The target is a NIPSNAP family containing protein from Pseudomonas.

Target sequence: MITCHVRYVIDPYQISAFESYSRQWIEVVTRMGGEHHGYFLPAEGANNIAYCLFSFPSLADYENYRRKAEQDPECVELITQATEQRFIVSYERSFLRPVLE

Starting nanobody, numbered sequentially along the chain: QWQLVESGGGLVQAGGSLRLSCTASGFAVSNGDTAWYRQTAGNEREWVAFISWYGGIFYAKSVKGRFTISRDNAKNTVYLQMNSLKPEDTAVYYCATLAEEPGSHIGRNYWGQGTPVTVSS

Predicted complex (target, then binder):
Amino acid sequence: MITCHVRYVIDPYQISAFESYSRQWIEVVTRMGGEHHGYFLPAEGANNIAYCLFSFPSLADYENYRRKAEQDPECVELITQATEQRFIVSYERSFLRPVLE
Amino acid sequence: QWQLVESGGGLVQAGGSLRLSCTASGFAVSNGDTAWYRQTAGNEREWVAFISWYGGIFYAKSVKGRFTISRDNAKNTVYLQMNSLKPEDTAVYYCATLAEEPGSHIGRNYWGQGTPVTVSS
């Protein structure tokens, strides 16, 4: 089991657009064999930092998901919309070993 | 320092062709997804074409069959070949890449300054 953690720097004036993007990616990850643990948007504190967490059985499974996603028309639409609207300024992806119990 | 620079825009008669280039420095276009957008005066920016880092290619309906996107990794350049141009294709064309820097998992959204294209009737 490997967990992908993403820390986003987002545009605080476009949180609604980021939230819509997040809901659609939860569905994408799920239908492509991942387990999504959610997106976490600003509530208190910094107004421009969000997180997401999702898991795959292995890094190899994550890489297969990435290849499928990058060739999926719905994912391409999400990526091109996010790029055009610029609600994601930057991000940092990390791969973590989960400790759940 | 990262940079994207568009070139190849200009004035062309309807039915003609232009080839736009989007050249990156400071990061590799092969490590990201690149799209072309266009914007006419008073309108929102419109997506035109997309090439993924795995080589998946997609076009907007309005340009499919007329425009071709390609990538030359050795020159760190993405191209947009525009054929059978129409006056409706008149716009400022932008390239943008969402890419990770080599050896890191930090992704950034890079944009060019735009290159104007005018198609006369």
């Amino acid at each position: 089991m490997i967990t992908c953690h993403v820390r986003y720097v987002i545009d605080p004036y476009q949180i609604s657009a980021f939230e819509s993007y997040s809901r659609q990616w939860i569905e994408v990850v799920t239908r492509m064999g991942g387990e999504h643990h959610g997106y976490f948007l600003p509530a208190e504190g910094a107004n421009n930092i969000a997180y997401c967490l999702f898991s795959f059985p292995s890094l190899a499974d994550y890489e297969n998901y990435r290849r499928k996603a990058e060739q999926d028309p719905e994912c391409v639409e999400l990526i091109t919309q996010a790029t055009e609207q610029r609600f994601i300024v930057s991000y940092e992806r990390s791969f973590l070993r989960p400790v759940l119990e | 320092q990262w940079q994207l620079v568009e070139s190849g825009g200009g004035l062309v008669q309807a039915g003609g062709s232009l080839r736009l280039s989007c050249t990156a420095s400071g990061f590799a276009v092969s490590n990201g997804d690149t799209a072309w957008y266009r914007q006419t005066a008073g309108n929102e920016r419109e997506w035109v074409a997309f090439i993924s880092w795995y080589g998946g290619i997609f076009y907007a309906k309005s340009v499919k069959g007329r425009f071709t996107i390609s990538r030359d990794n050795a020159k760190n350049t993405v191209y947009l070949q525009m054929n059978s141009l129409k006056p409706e294709d008149t716009a400022v064309y932008y390239c943008a890449t969402l890419a990770e820097e080599p050896g890191s998992h930090i992704g950034r959204n890079y944009w060019g300054q735009g290159t104007p294209v005018t198609v006369s009737s």

Nothing here was measured; all structures and outcomes are computed predictions.

In the binder, F50 in CDR2 rests on the target's helical V76 and T80. In CDR3, E100 hydrogen-bonds to target Y91 and forms a salt bridge with R93, I106 lies against target E92, and R108 grazes target V89 and S90. What verdict would you give F50V, E100K, I106A and R108F?

Prediction: Strongly unfavourable, with no reliable binding pose. Lysine may repel target R93, and two shortened side chains may lose packing. The starting design remains the reference, meaning the best design so far.

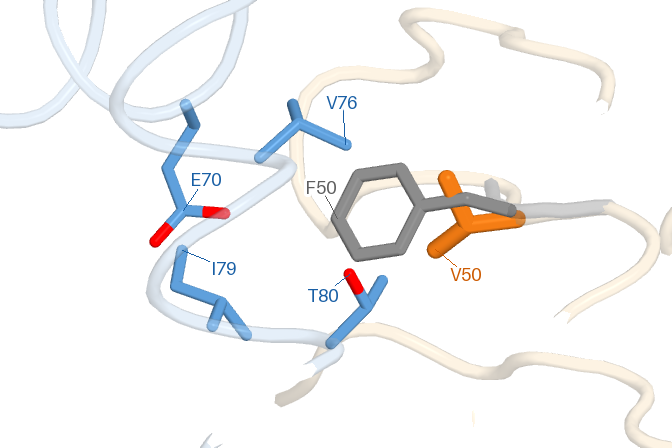
F50V with target E70, V76, I79 and T80; close-ups show old side chains in gray, new ones in orange and target residues in blue. Throughout, dashed lines are the polar contacts of just the one model drawn; the description keeps to bonds found in a majority of the models.

Binder W53 in CDR2 brushes target R66 and E70, and F58 meets target Q71, P73 and V76. In CDR3, L98 touches target Y91, while H105 packs and pairs backbones with target R93. Do W53Y, F58H, L98R and H105G impair binding?

Prediction: No, modelled binding improves, and this variant becomes the reference. H58 hydrogen-bonds to the target's E70 backbone, R98 also reaches target I79, G105 keeps the backbone bond, and Y53 stays peripheral. Binder Y54 gains a bond to target E63, while N109 switches from the target's T83 backbone to that of I88. The added polar contacts may help, but no swap is isolated.

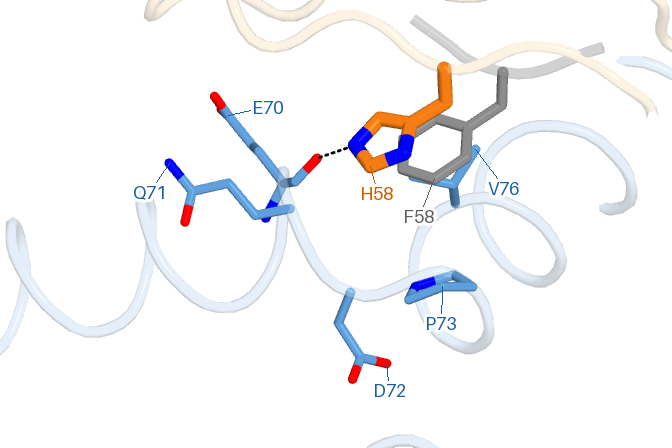
F58H with target E70, Q71, D72, P73 and V76.

In CDR3, A96 and R108 only skim the target, E100 engages target Y91 and R93, and N109 bonds to the target's I88 backbone. Does the A96G, E100R, R108K and N109P variant lose affinity?

Prediction: Yes, expected affinity falls sharply, and no dependable pose emerges. Arginine probably repels target R93, while proline cannot replace asparagine's hydrogen bond and may distort the loop.

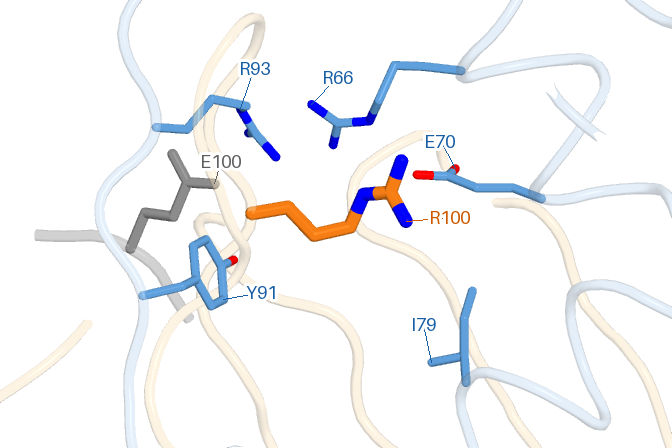
E100R with target R66, E70, I79, Y91 and R93.

Binder Y54 in CDR2 bonds to target E63 and lies along R66, R67 and E70. H58 bonds to target E70, and I106 touches target E92. Should the Y54R, H58F and I106V variant bind worse than the reference?

Prediction: Yes, it is expected to bind worse, and in a different pose. R54 forms a salt bridge with target E92, F58 meets target I2, L59 and F95, and V106 meets target W25, Y65 and I79. Losing CDR2's hold on the helix may explain the move.

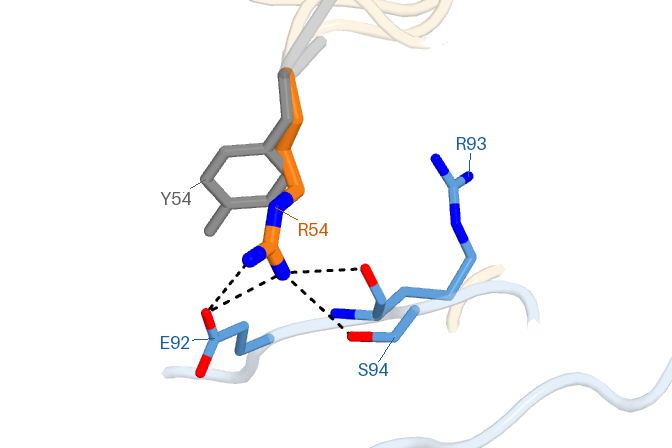
Y54R with target E92, R93 and S94.

Binder R98 lies against target I79 and Y91, and G105 pairs backbones with target R93. Is the binder improved by R98L and G105F?

Prediction: It appears not; computed binding is about the same, so the reference stays. L98 touches only target Y91, while F105 keeps the backbone bond and adds packing against target R93 and F95. Both positions seem tolerant, though the effects could cancel.

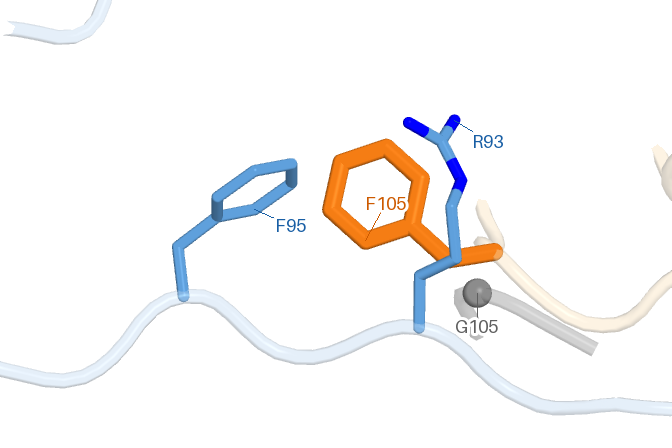
G105F with target R93 and F95.

Binder H58 bonds to the target's E70 backbone and touches Q71 and V76, while R98 covers target I79 and Y91. What is your verdict on H58Y and R98S?

Prediction: Unfavourable; predicted binding goes down. Y58 bonds instead to the backbones of target Q71 and D72, S98 hardly reaches target Y91, and framework R45 leaves target E84. Serine may be too short to cover the aromatic ring.

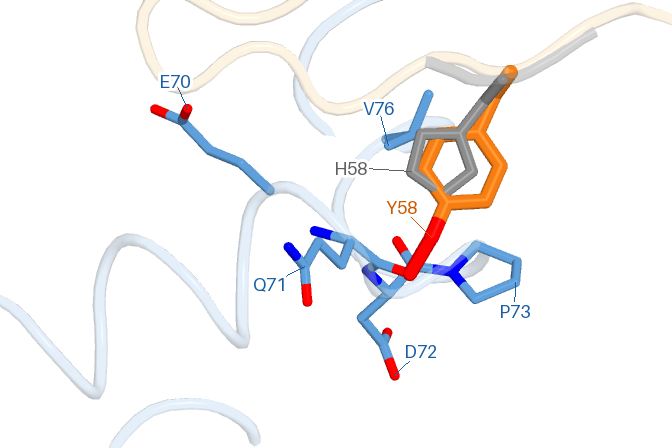
H58Y with target E70, Q71, D72, P73 and V76.

Binder E100 holds target Y91 and R93 through its side chain, and G105 holds target R93 through its backbone. Do E100R and G105E impair binding?

Prediction: Yes, modelled binding is severely impaired, with no settled pose. Reversing the charge facing target R93 is the likely cause, and an acid at binder position 105 does not compensate.

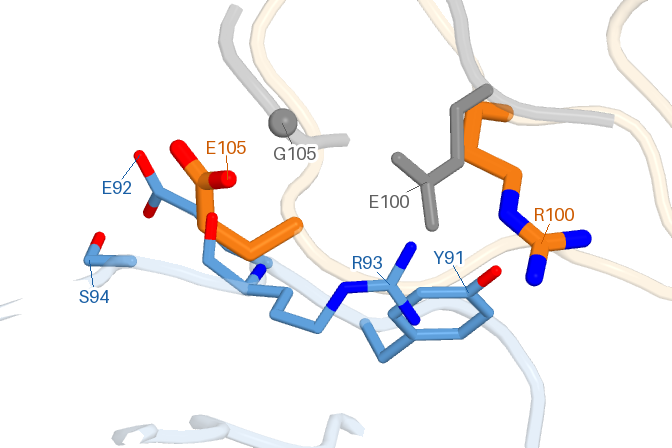
G105E and E100R with target Y91, E92, R93 and S94.

Binder D33 in CDR1 sits near target E70, another acid. I57 in CDR2 makes no lasting contact, and S104 in CDR3 grazes target E92. Does the D33Y, I57T and S104T variant lose affinity?

Prediction: No, it gains predicted affinity and becomes the reference. Y33 packs against target I79 and hydrogen-bonds to T83, and binder Y53 gains a backbone bond to target E70. Neither threonine adds contacts. Trading charge repulsion for packing plausibly helps, although the swaps are only tested together.

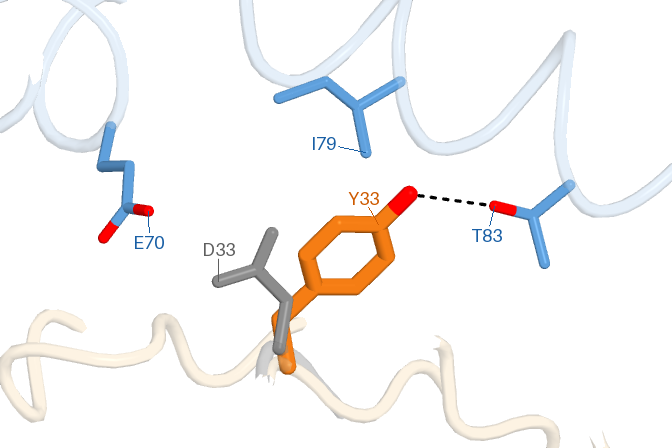
D33Y with target E70, I79 and T83.

In CDR3, R98 rests on target Y91, G107 pairs backbones with that same residue, and R108 brushes target V89 and S90. Should the R98F, G107S and R108S variant bind worse than the reference?

Prediction: Yes, far worse binding is expected, and the binder cannot be placed reliably. Pairing with the target strand may require glycine's small size or flexibility at position 107, though the other swaps could contribute.

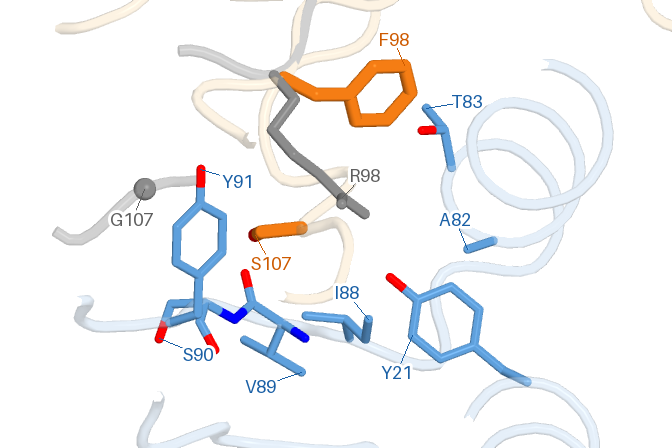
G107S and R98F with target Y21, A82, T83 and I88 to Y91.

Binder Y33 contacts target I79 and T83, and I106 touches target E92. G107 and N109 bond to the target backbone at Y91 and I88, respectively. Is the binder improved by Y33M, I106Y, G107D and N109Y?

Prediction: It appears not; computed binding worsens greatly, leaving no trustworthy pose. Methionine lacks tyrosine's hydroxyl, and three larger side chains may crowd CDR3 off the strand.

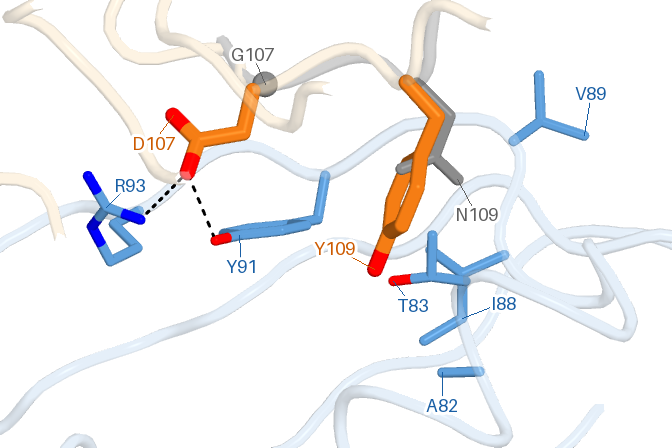
G107D and N109Y with target A82, T83, I88, V89, Y91 and R93.

Binder A96, at the base of CDR3, just reaches target T83, and G105 bonds to the target's R93 backbone. What verdict would you give A96Y and G105I?

Prediction: Very unfavourable; modelled binding drops steeply and the pose is uncertain. Position 105 accepts phenylalanine, so size alone there is an unlikely cause. Tyrosine may not fit at 96, or branched isoleucine may strain the loop.

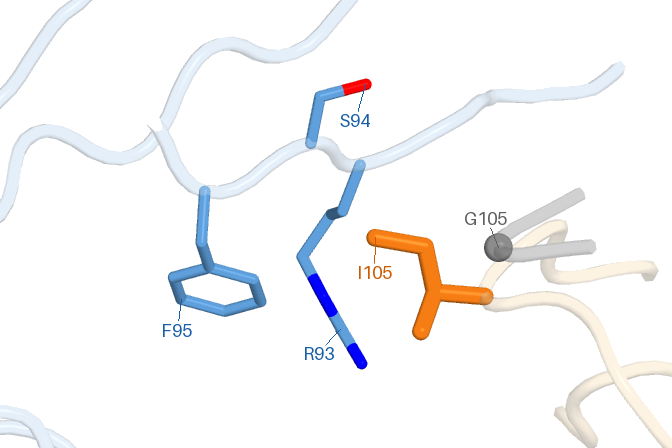
G105I with target R93, S94 and F95.

Binder Y53 bonds to target E70, and Y54 contacts target E63, R66, R67 and E70. G105 and G107 pair with the target strand. Do Y53K, Y54P, G105A and G107D impair binding?

Prediction: Yes, predicted binding is badly impaired, with no clear pose. Proline removes the ring lying on the helix and aspartate may disrupt strand pairing, so both loops could lose their hold.

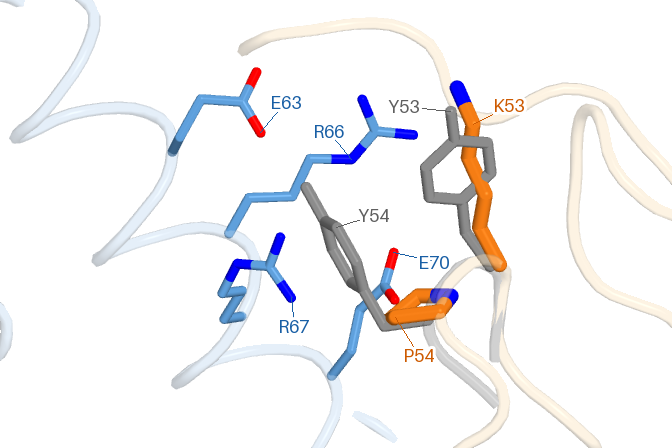
Y54P and Y53K with target E63, R66, R67 and E70.

In CDR2, F50 lies against target V76, I79 and T80, while G56 has no stable contact. Does the F50L and G56S variant lose affinity?

Prediction: No, expected affinity rises, making this the reference. S56 hydrogen-bonds to target E70, as does the backbone of binder Y54, while L50 retains only target V76. The added bonds may outweigh the reduced packing, but the two swaps' contributions cannot be separated.

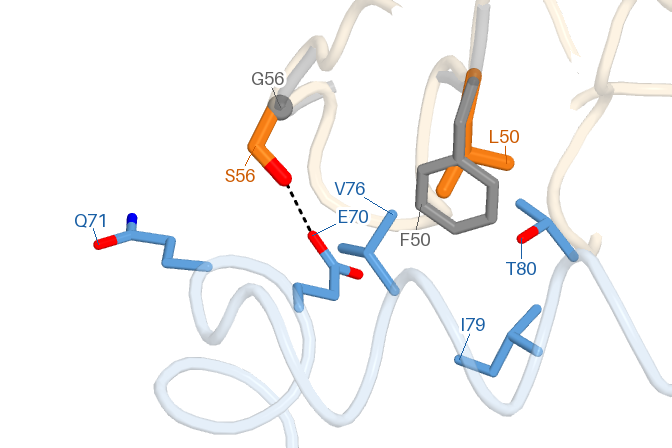
F50L and G56S with target E70, Q71, V76, I79 and T80.

Binder R98 and E100 both contact target Y91, while target R93 shares a salt bridge with E100 and a backbone bond with G105. Should the R98W, E100Q and G105W variant bind worse than the reference?

Prediction: Yes, it is expected to bind worse. W98 bonds to target T83 and packs against I88 and Y91, but Q100 disengages and W105 loses the backbone bond. Binder Y33 and N109 also lose hydrogen bonds. Extra aromatic packing apparently cannot replace this polar network.

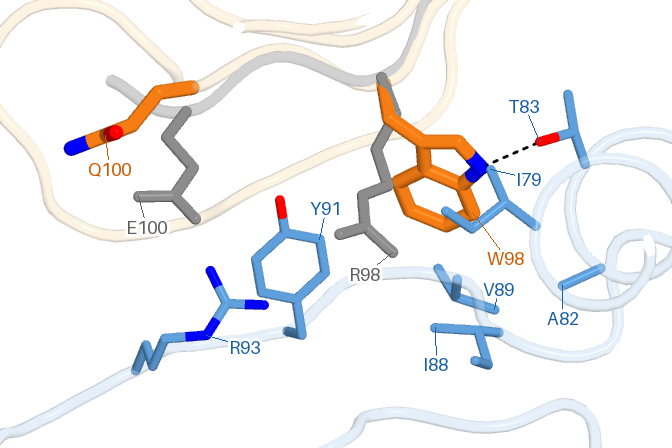
R98W and E100Q with target I79, A82, T83, I88, V89, Y91 and R93.

Binder T104 skims target E92, while G105 and G107 pair backbones with target R93 and Y91. Is the binder improved by T104I, G105R and G107A?

Prediction: It appears not; modelled binding is far worse, without a credible pose. Even a methyl group may be too much at 107, and arginine at 105 could repel target R93.

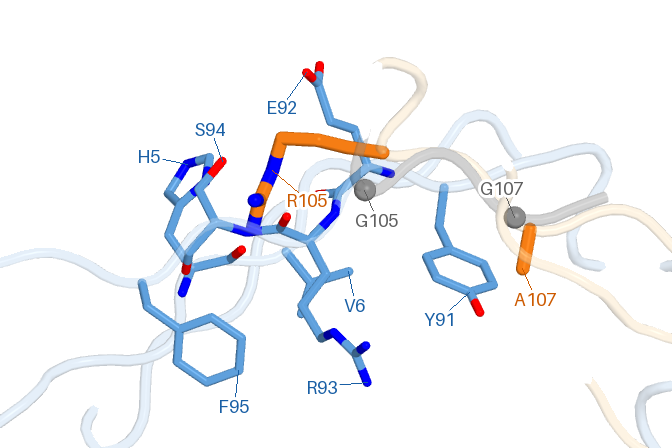
G105R and G107A with target H5, V6 and Y91 to F95.

Binder Y54 and H58 grip the target helix around E70, and G105 and G107 bond to the target strand. What is your verdict on Y54N, H58R, G105D and G107M?

Prediction: Strongly unfavourable; computed binding falls far, and the pose is unresolved. Every variant replacing G107 fares this way, which suggests the glycine matters, though lost aromatic packing in CDR2 may also contribute.

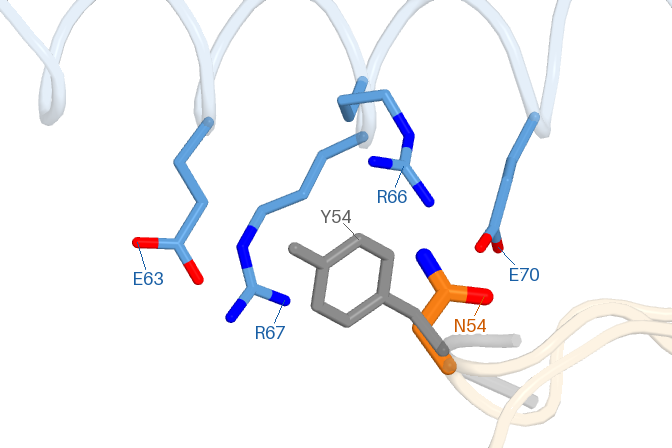
Y54N with target E63, R66, R67 and E70.

The best design overall carries D33Y, F50L, W53Y, G56S, I57T, F58H, L98R, S104T and H105G. Its interface is confidently modelled, and it is predicted to bind far better than the start.

Final sequence: QWQLVESGGGLVQAGGSLRLSCTASGFAVSNGYTAWYRQTAGNEREWVALISYYGSTHYAKSVKGRFTISRDNAKNTVYLQMNSLKPEDTAVYYCATRAEEPGTGIGRNYWGQGTPVTVSS

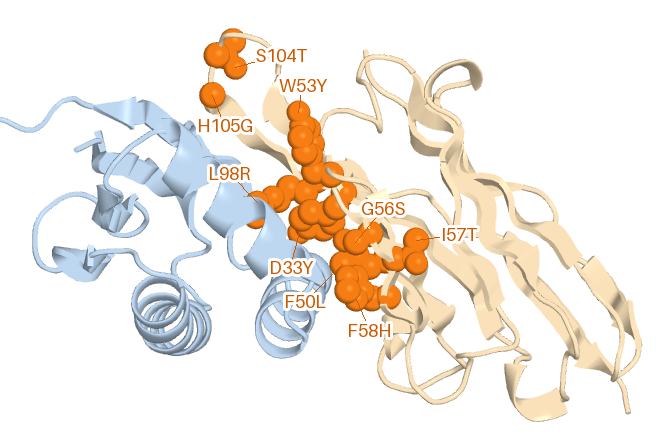
The final complex, with the target pale blue, the binder pale orange and side chains that differ from the start as orange spheres.

What does this target want from a binder? Along its strand, the predictions favour a CDR3 that pairs backbones with target Y91 and R93. The binder does best with glycine at 107, glutamate at 100 for the salt bridge, asparagine at 109 for a hydrogen bond, and arginine or leucine at 98 to reach target Y91. Position 105 can vary, provided its backbone bond survives.

Against the helices, they favour tyrosines at binder positions 33 and 54, with hydrogen-bonding S56 and H58 around target E70. Binder L50 and framework Y37, W47 and W111 supply hydrophobic and aromatic packing across target V76, T80, T83 and E84.

Although every swap comes in a combination, the predictions argue against an acid at binder position 33, a positive charge at 100, any side chain at 107, bulk at 96, a short side chain at 98 and loss of the ring at 54.